Target, the bacterial CRISPR system Cms protein Csm2: MNQYNRAGYGGGGQQGGRQQGYAGGRDLPRDDRVTNYWPDYLKGGYFDDDGCLKIEYVSREKVEPLVKKMASLTSHQVRRYFGHCRALETRLKSGGTSWTAVWPEVKKLAIAASDGVSKSPPKIPTLFHDFIQRNVDAIKSEKDFLKGFLPHFEALVGFGQAHFKKERS

Starting minibinder, 86 residues: QSIFSPQLEVPVIINGKKYVLIKDLDDPNGPIIRFPIFDDEVDFPELFAFILARSDFSVEQARKKLKGPVSEEELKKILEELEKLQ

Co-folded model of the target and the binder:
Amino acid sequence: MNQYNRAGYGGGGQQGGRQQGYAGGRDLPRDDRVTNYWPDYLKGGYFDDDGCLKIEYVSREKVEPLVKKMASLTSHQVRRYFGHCRALETRLKSGGTSWTAVWPEVKKLAIAASDGVSKSPPKIPTLFHDFIQRNVDAIKSEKDFLKGFLPHFEALVGFGQAHFKKERS
Amino acid sequence: QSIFSPQLEVPVIINGKKYVLIKDLDDPNGPIIRFPIFDDEVDFPELFAFILARSDFSVEQARKKLKGPVSEEELKKILEELEKLQ
Repeated sequence: MNQYNRAGYGGGGQQGGRQQGYAGGRDLPRDDRVTNYWPDYLKGGYFDDDGCLKIEYVSREKVEPLVKKMASLTSHQVRRYFGHCRALETRLKSGGTSWTAVWPEVKKLAIAASDGVSKSPPKIPTLFHDFIQRNVDAIKSEKDFLKGFLPHFEALVGFGQAHFKKERS
Repeated sequence: QSIFSPQLEVPVIINGKKYVLIKDLDDPNGPIIRFPIFDDEVDFPELFAFILARSDFSVEQARKKLKGPVSEEELKKILEELEKLQ
């Protein structure tokens, strides 16, 4: 829910009358959301009735089309977010840190994504921001993080390797 | 500035598989994370088995959940790779 700028010198850098391939100015901007492509995403959480991770969250059929829509996401940005998660996993499994101590660090993913999508130019696409927000909201327990989100994010990373924008050599 | 700590990344090959080693520069006693790199030629059964292992699937659970969604040929390959990781 963004505030519209006034006509005058609002919006920074605007020149009179020219448009950049989209001539609207009437409806709210559409945000690119995971549920645009996956309508029941995370409904009921990560696990099926047997307590196993729902297979669709690691399937090529559901995951690869999603990551293809994140075309501007770079490998470096993916590694930053995923690396943070892997460091937290290691701390939990080493036995030196409780889930209570780690949970705020998981929430930092949402903060980082909000910061990244707000940059000029954005560091991450809107769809990846929505992916992070929805998953951070869905994580309520250590099991959700370790056995739900991490394998799901690993699938996104794995199926996305061929699609992520490469950095300059 | 950034919410994430600065990281050192080092590409390596371990037993023929590619990784990026990631170290948090603000945590010198912290872990080194191995981030696997799947090439453009990703073997789907290997990737899928790796993900299932991290989700704590047994071979029997994977067989039950994948029966139907994947071909019998793919299922066999996935379960073989998963067993190697058990």

The site was mostly helical. The binder's N-terminal loop lay against target Arg80, Tyr81 and Ala112, and its strands crossed target Arg79 and Arg86. Its helices and their connecting loop covered a hydrophobic stretch including target Leu53, Ile55, Pro151 and Phe159.

All structures and binding changes here were computed, not measured. Each variant carried two binder mutations and was compared with the template, the best design up to that point.

## Variant 1: positions 38 and 47

With Phe38 to Asp and Leu47 to Ile, modelled binding fell. Both original side chains had rested on target Gly158, with Phe38 also reaching target Gln161 and Leu47 target Phe159. The variant could not be placed reliably, so poorer hydrophobic coverage of this patch was only an inference.

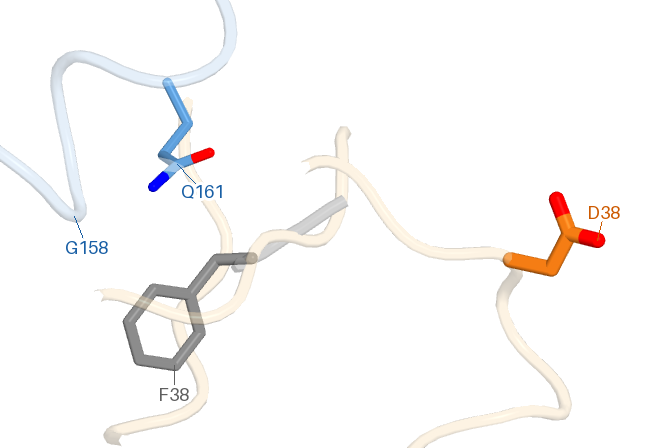
Phe38 to Asp, overlaid on the template pose near target Gly158 and Gln161, with the old side chain gray, the new orange and target residues blue. In every panel, a dashed line is a polar contact in that particular model; the text follows the consensus of the predictions, so the two can differ.

## Variant 2: positions 2 and 52

For the binder carrying Ser2 to Gly and Leu52 to Tyr, predicted association was less favorable. Ser2 had hydrogen-bonded to target Arg80, while Leu52 only grazed target Ile55 and Val58. No dependable pose emerged; glycine may have loosened the terminus, or tyrosine may have fitted poorly.

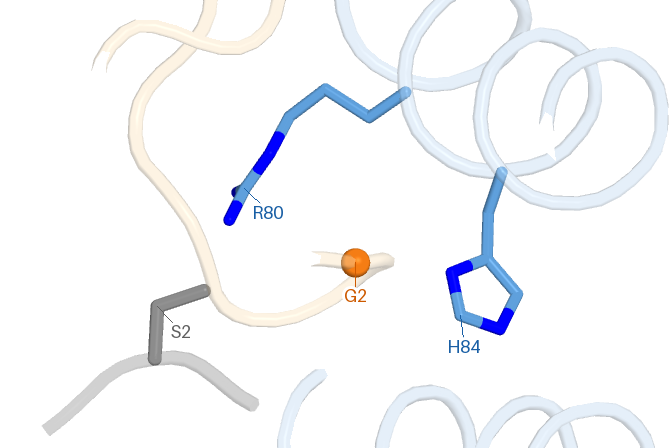
Ser2 to Gly, overlaid on the template pose near target Arg80 and His84.

## Variant 3: positions 55 and 65

Given Ser55 to Trp and Lys65 to Met, the variant was expected to fall short of the template. Ser55 had sat against target Leu53 and Pro151, and Lys65 had formed salt bridges with target Asp48 and Asp50. The new geometry was uncertain, but crowding and lost charge pairing were both plausible.

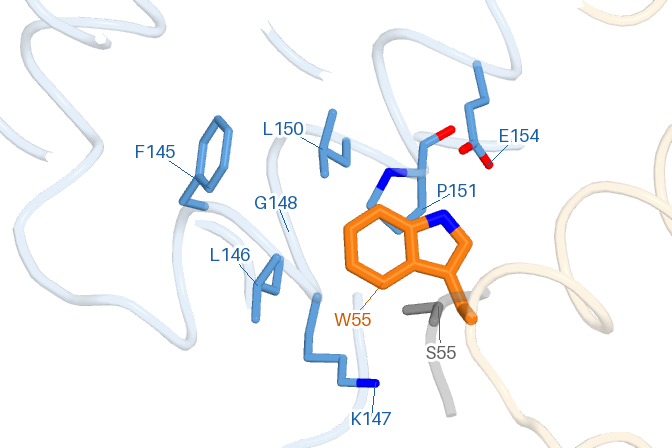
Ser55 to Trp, overlaid on the template pose near target Lys147, Leu150 and Pro151.

## Variant 4: positions 20 and 52

Val20 to Leu with Leu52 to Thr underperformed the template in predicted binding. Val20 had leaned on target Arg79, and the variant's placement was unresolved. Leucine generally suits strands less well than valine, and threonine suits helices less well than leucine, so the binder's own fold may have suffered.

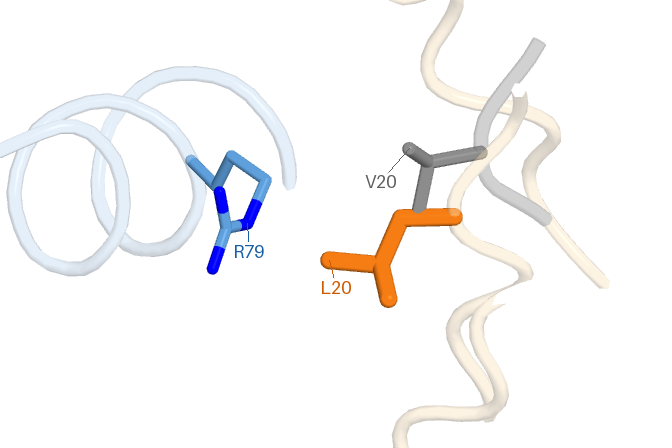
Val20 to Leu beside target Arg79.

## Variant 5: positions 38 and 57

When Phe38 to His and Phe57 to Val were introduced, the computed verdict was impaired binding. Phe38 had covered target Gly158 and Gln161, and Phe57 target Cys52, Leu53 and Ile55. Both replacements offered less hydrophobic surface, a possible cause that could not be checked without a trustworthy pose.

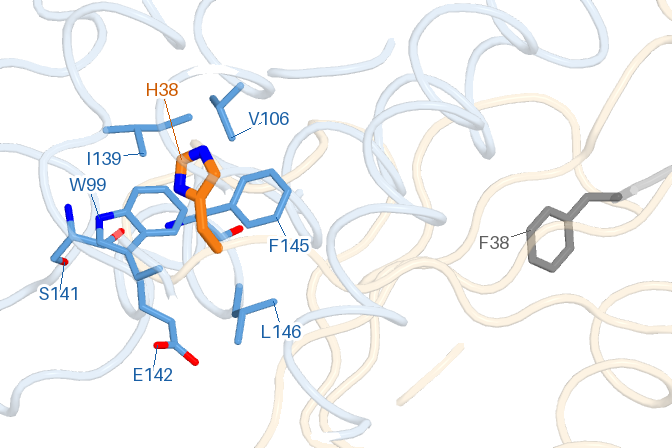
Phe38 to His, overlaid on the template pose, with target Trp99, Val106 and Phe145 among the residues drawn.

## Variant 6: positions 9 and 50

There was reason to expect that Glu9 to Gln and Phe50 to Arg made binding far stronger. The salt bridge from Glu9 to target Arg79 gave way to hydrogen bonds from Gln9 to that arginine and the backbone of target His76. Binder Gln7 also gained a hydrogen bond to the backbone of target Arg80.

Arg50, like the phenylalanine before it, only brushed target Glu154, though its charge may have suited that acidic neighbor. Neither mutation was tested alone, and both entered the template.

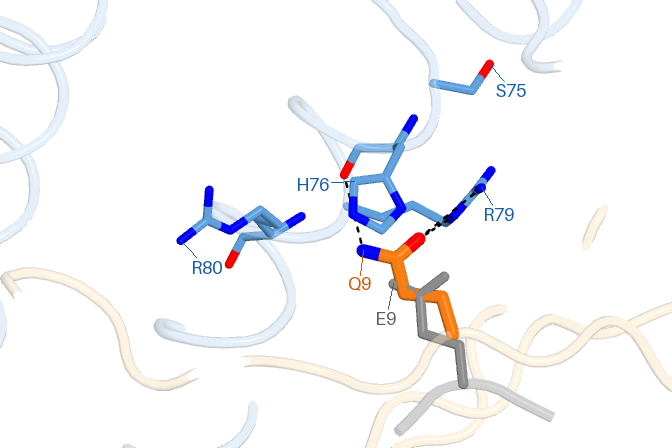
Glu9 to Gln beside target Ser75, His76, Arg79 and Arg80.

## Variant 7: positions 9 and 57

After Gln9 to Val and Phe57 to Ser, modelled binding dropped steeply. No reliable complex was obtained. Valine's side chain could not hydrogen-bond to target His76 or Arg79, and serine probably left the patch around target Leu53 and Ile55 uncovered.

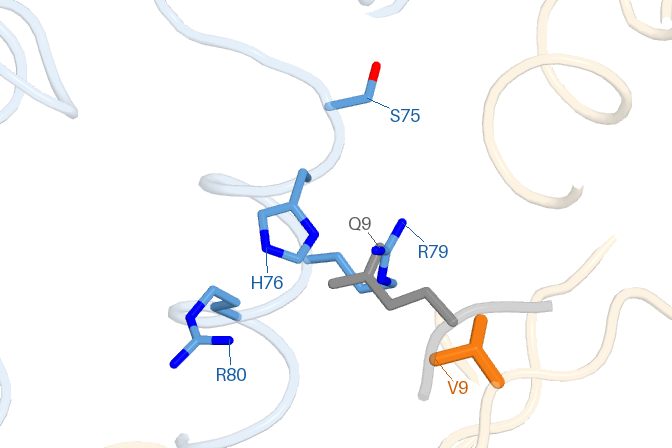
Gln9 to Val beside target Ser75, His76, Arg79 and Arg80.

## Variant 8: positions 56 and 69

With Asp56 to Gly and Pro69 to Lys, predicted association was favored over the template's. Position 56 gave up a salt bridge to target Lys147, and Lys69 scarcely reached target Ile55. Elsewhere, binder Ile3 replaced Phe4 against target Arg80 and Tyr81. These contacts did not clearly explain the gain, though both loops may have relaxed. Both mutations were carried forward.

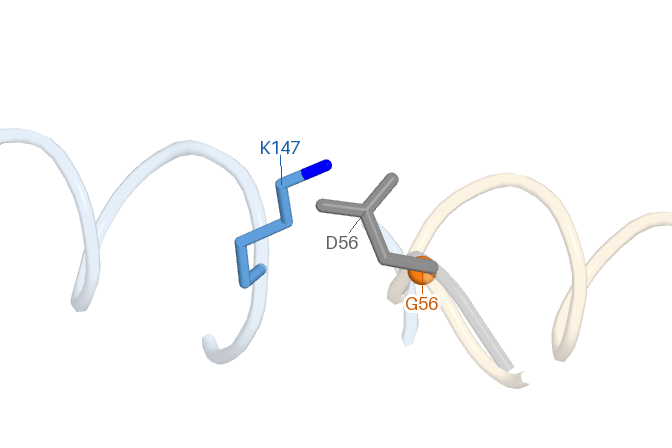
Asp56 to Gly beside target Lys147.

## Variant 9: positions 3 and 22

Given Ile3 to Leu and Ile22 to Met, the variant was expected to trail the template. Ile3 had nestled among target Arg80, Tyr81, His84, Lys108, Leu109 and Ala112, of which leucine kept only Ala112. Met22 still met target Arg79 and Gly83. This suggested a shape mismatch at position 3, although binder Asp27 also lost a salt bridge to target Arg91.

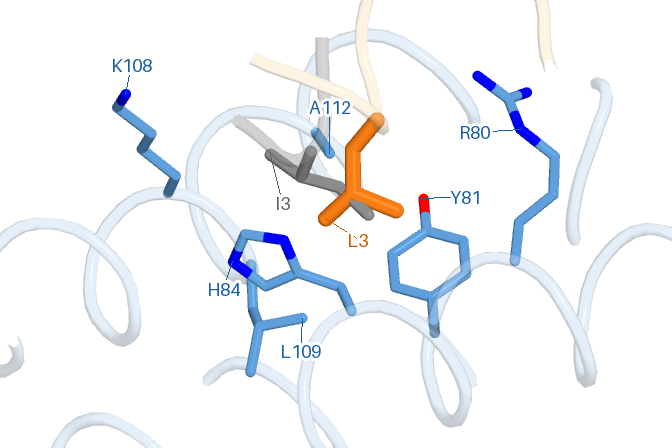
Ile3 to Leu with target Arg80, Tyr81, His84, Lys108, Leu109 and Ala112.

## Variant 10: positions 1 and 66

Gln1 to Thr with Leu66 to Phe roughly matched the template in predicted binding. Thr1 settled against target His84 and Leu88, where glutamine had made little contact, and Phe66 met target Ile55 as leucine had. The added contacts apparently mattered little, and the template was kept.

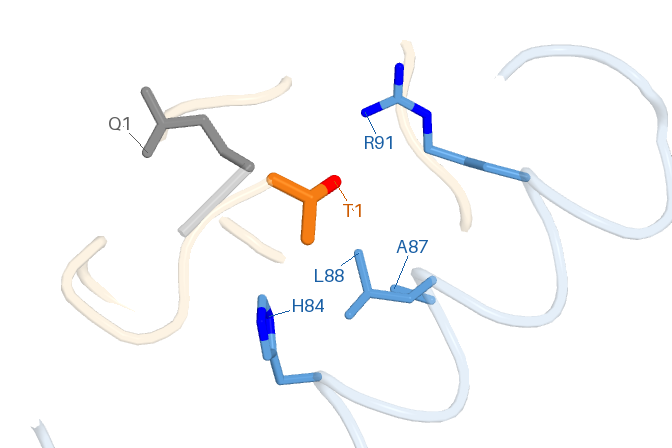
Gln1 to Thr near target His84, Ala87, Leu88 and Arg91.

## Variant 11: positions 1 and 3

Introducing Gln1 to Arg and Ile3 to Gln impaired computed binding. Neither new residue held a stable contact, and binder Phe4 took over at target Arg80, Tyr81 and His84. Glutamine was probably too polar to replace isoleucine, and Arg1 may have been repelled by this basic region.

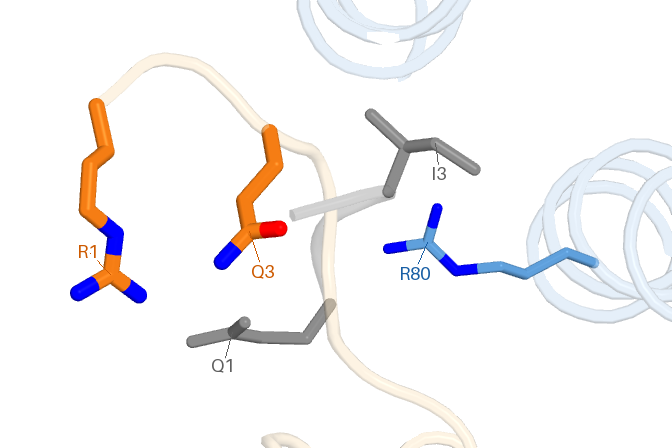
Ile3 to Gln and Gln1 to Arg near target Arg80, with the template overlaid on the new pose.

## Variant 12: positions 7 and 65

Gln7 to Tyr and Lys65 to His were expected to weaken binding. Position 7 exchanged its hydrogen bond to the backbone of target Arg80 for one to target His84. His65 hydrogen-bonded to target Asp48 but lacked lysine's salt bridges. A shorter, mostly neutral side chain seemed a poorer partner for the target's aspartates.

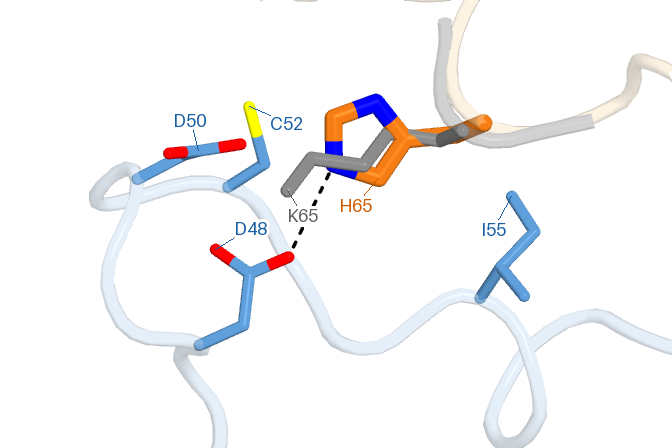
Lys65 to His with target Asp48, Asp50, Cys52 and Ile55.

## Variant 13: positions 34 and 44

After Arg34 to Trp and Phe44 to Asn, modelled binding declined. Position 34 stayed at the fringe of target Arg86, whereas Asn44 lost the contact phenylalanine had made with target Phe159. Removing that aromatic pairing was a likely contributor.

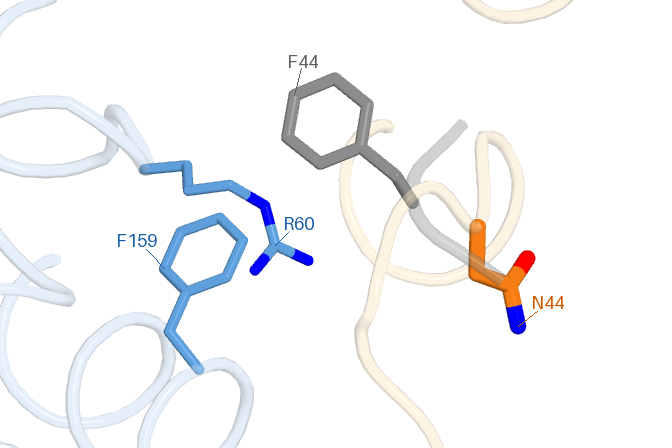
Phe44 to Asn near target Arg60 and Phe159.

## Variant 14: positions 35 and 48

For the binder carrying Phe35 to Asp and Phe48 to Met, predicted association was more favorable. Phe35 had lain against target Arg79, Phe82 and Val157; Asp35 instead formed a salt bridge with target Arg86, plausibly easing that residue's repulsion of binder Arg54. Position 48 shifted from target Val58 to Phe159.

Binder Ile3 left target Arg80 and Tyr81, as it had in variants 12 and 13, so that shift alone did not track the outcome. Both mutations joined the template.

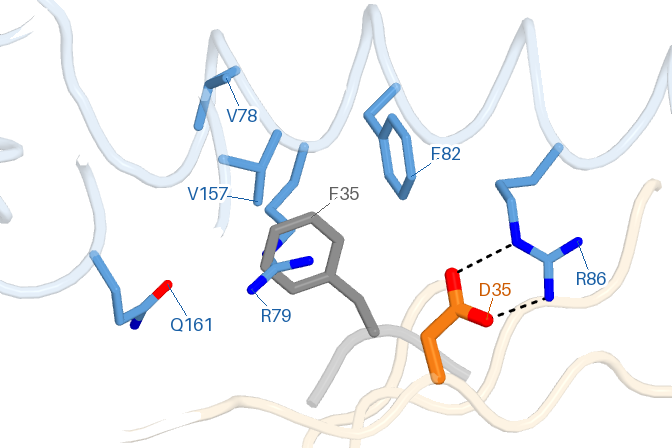
Phe35 to Asp with target Arg79, Phe82, Arg86 and Val157.

## Variant 15: positions 4 and 55

Given Phe4 to Trp and Ser55 to Val, binding was expected to fall far short of the template's. Phe4 had fitted among target Arg80, Tyr81, His84, Leu109 and Ala112; tryptophan, perhaps too large, kept only the last. Val55 stayed against target Leu53 and Pro151 but lost serine's hydrogen bond to the backbone of target Lys147.

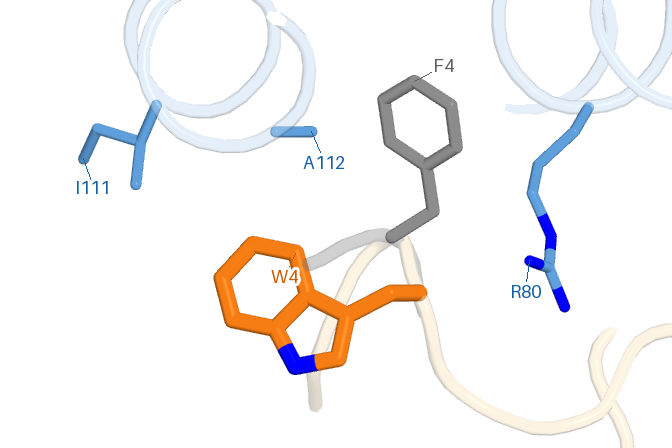
Phe4 to Trp near target Arg80, Ile111 and Ala112, with the template overlaid on the new pose.

## Variant 16: positions 35 and 65

Asp35 to Glu with Lys65 to Asn greatly underperformed the template in predicted binding. The longer acid paired with target Lys93 instead of Arg86, and Asn65 lost hold of the target altogether. As in variants 3 and 12, removing the charge at position 65 probably contributed.

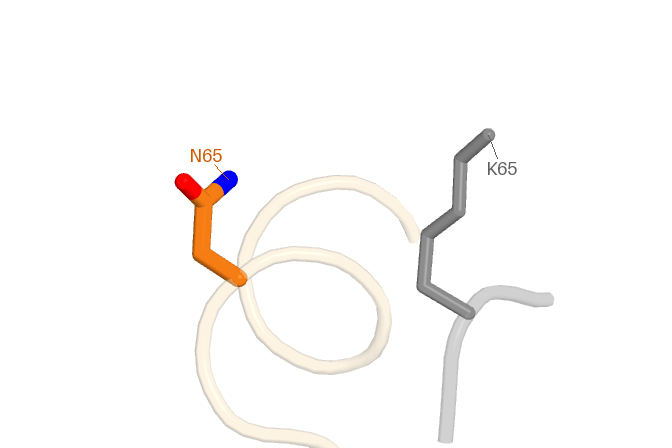
Lys65 to Asn, with the template overlaid on the new pose and no target residue near enough to draw.

## Variant 17: positions 44 and 57

With Phe44 to Val and Phe57 to Val, the computed verdict was severe impairment. Val44 still reached target Arg60 and Phe159, but binder Met48 lost the latter. Val57 kept target Cys52 while losing target Leu53 and Ile55. Valine appeared too short to replace one or both rings.

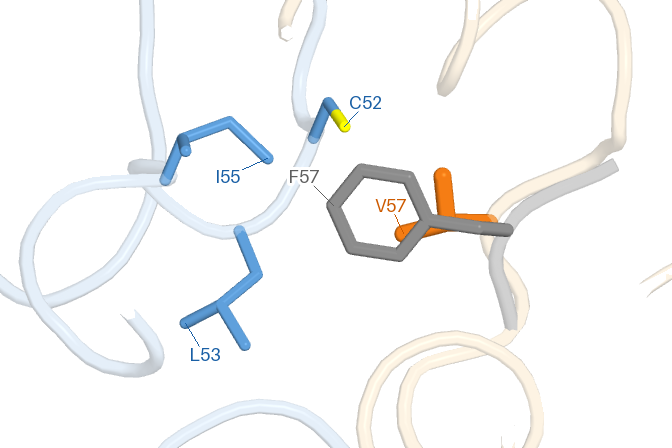
Phe57 to Val with target Cys52, Leu53 and Ile55.

## The resulting design

The best design overall was variant 14: QSIFSPQLQVPVIINGKKYVLIKDLDDPNGPIIRDPIFDDEVDFPELMARILARSGFSVEQARKKLKGKVSEEELKKILEELEKLQ

It carried Glu9 to Gln, Phe35 to Asp, Phe48 to Met, Phe50 to Arg, Asp56 to Gly and Pro69 to Lys. Its interface was confidently modelled, and its predicted binding far exceeded that of the starting design.

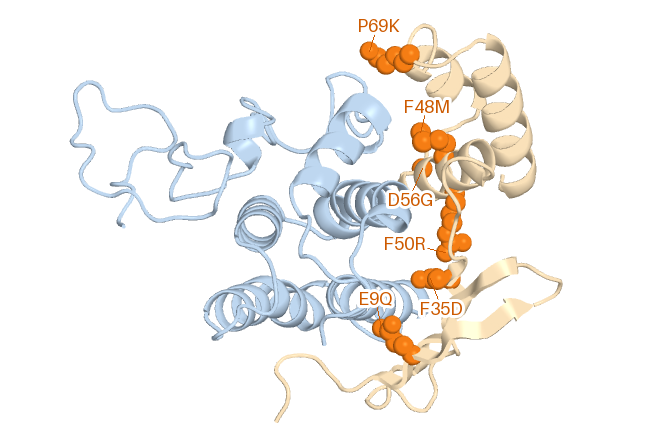
The final complex, with the target pale blue, the binder pale orange and side chains differing from the start as orange spheres.

## What the predictions favored

Because mutations came in pairs, each positional preference remained an inference. The predictions favored well-fitted hydrophobic anchors: binder Ile3 and Phe4 around target Ala112, binder Phe44 and Leu47 on target Phe159, and binder Phe57 over target Leu53 and Ile55. Binder Ile51 covered target Val58 and Pro151 but was never varied.

Around these anchors they favored matched charges, with binder Lys65 at target Asp48 and Asp50, binder Asp35 at target Arg86, and binder Arg50 and Arg54 at target Glu154. Neutral polar residues, binder Gln7, Gln9 and Ser55, supplied hydrogen bonds to the target's backbone.

The predictions argued against small or polar replacements at binder positions 44 and 57, reshaped side chains at 3 and 4, added bulk at 55, and loss of the positive charge at 65.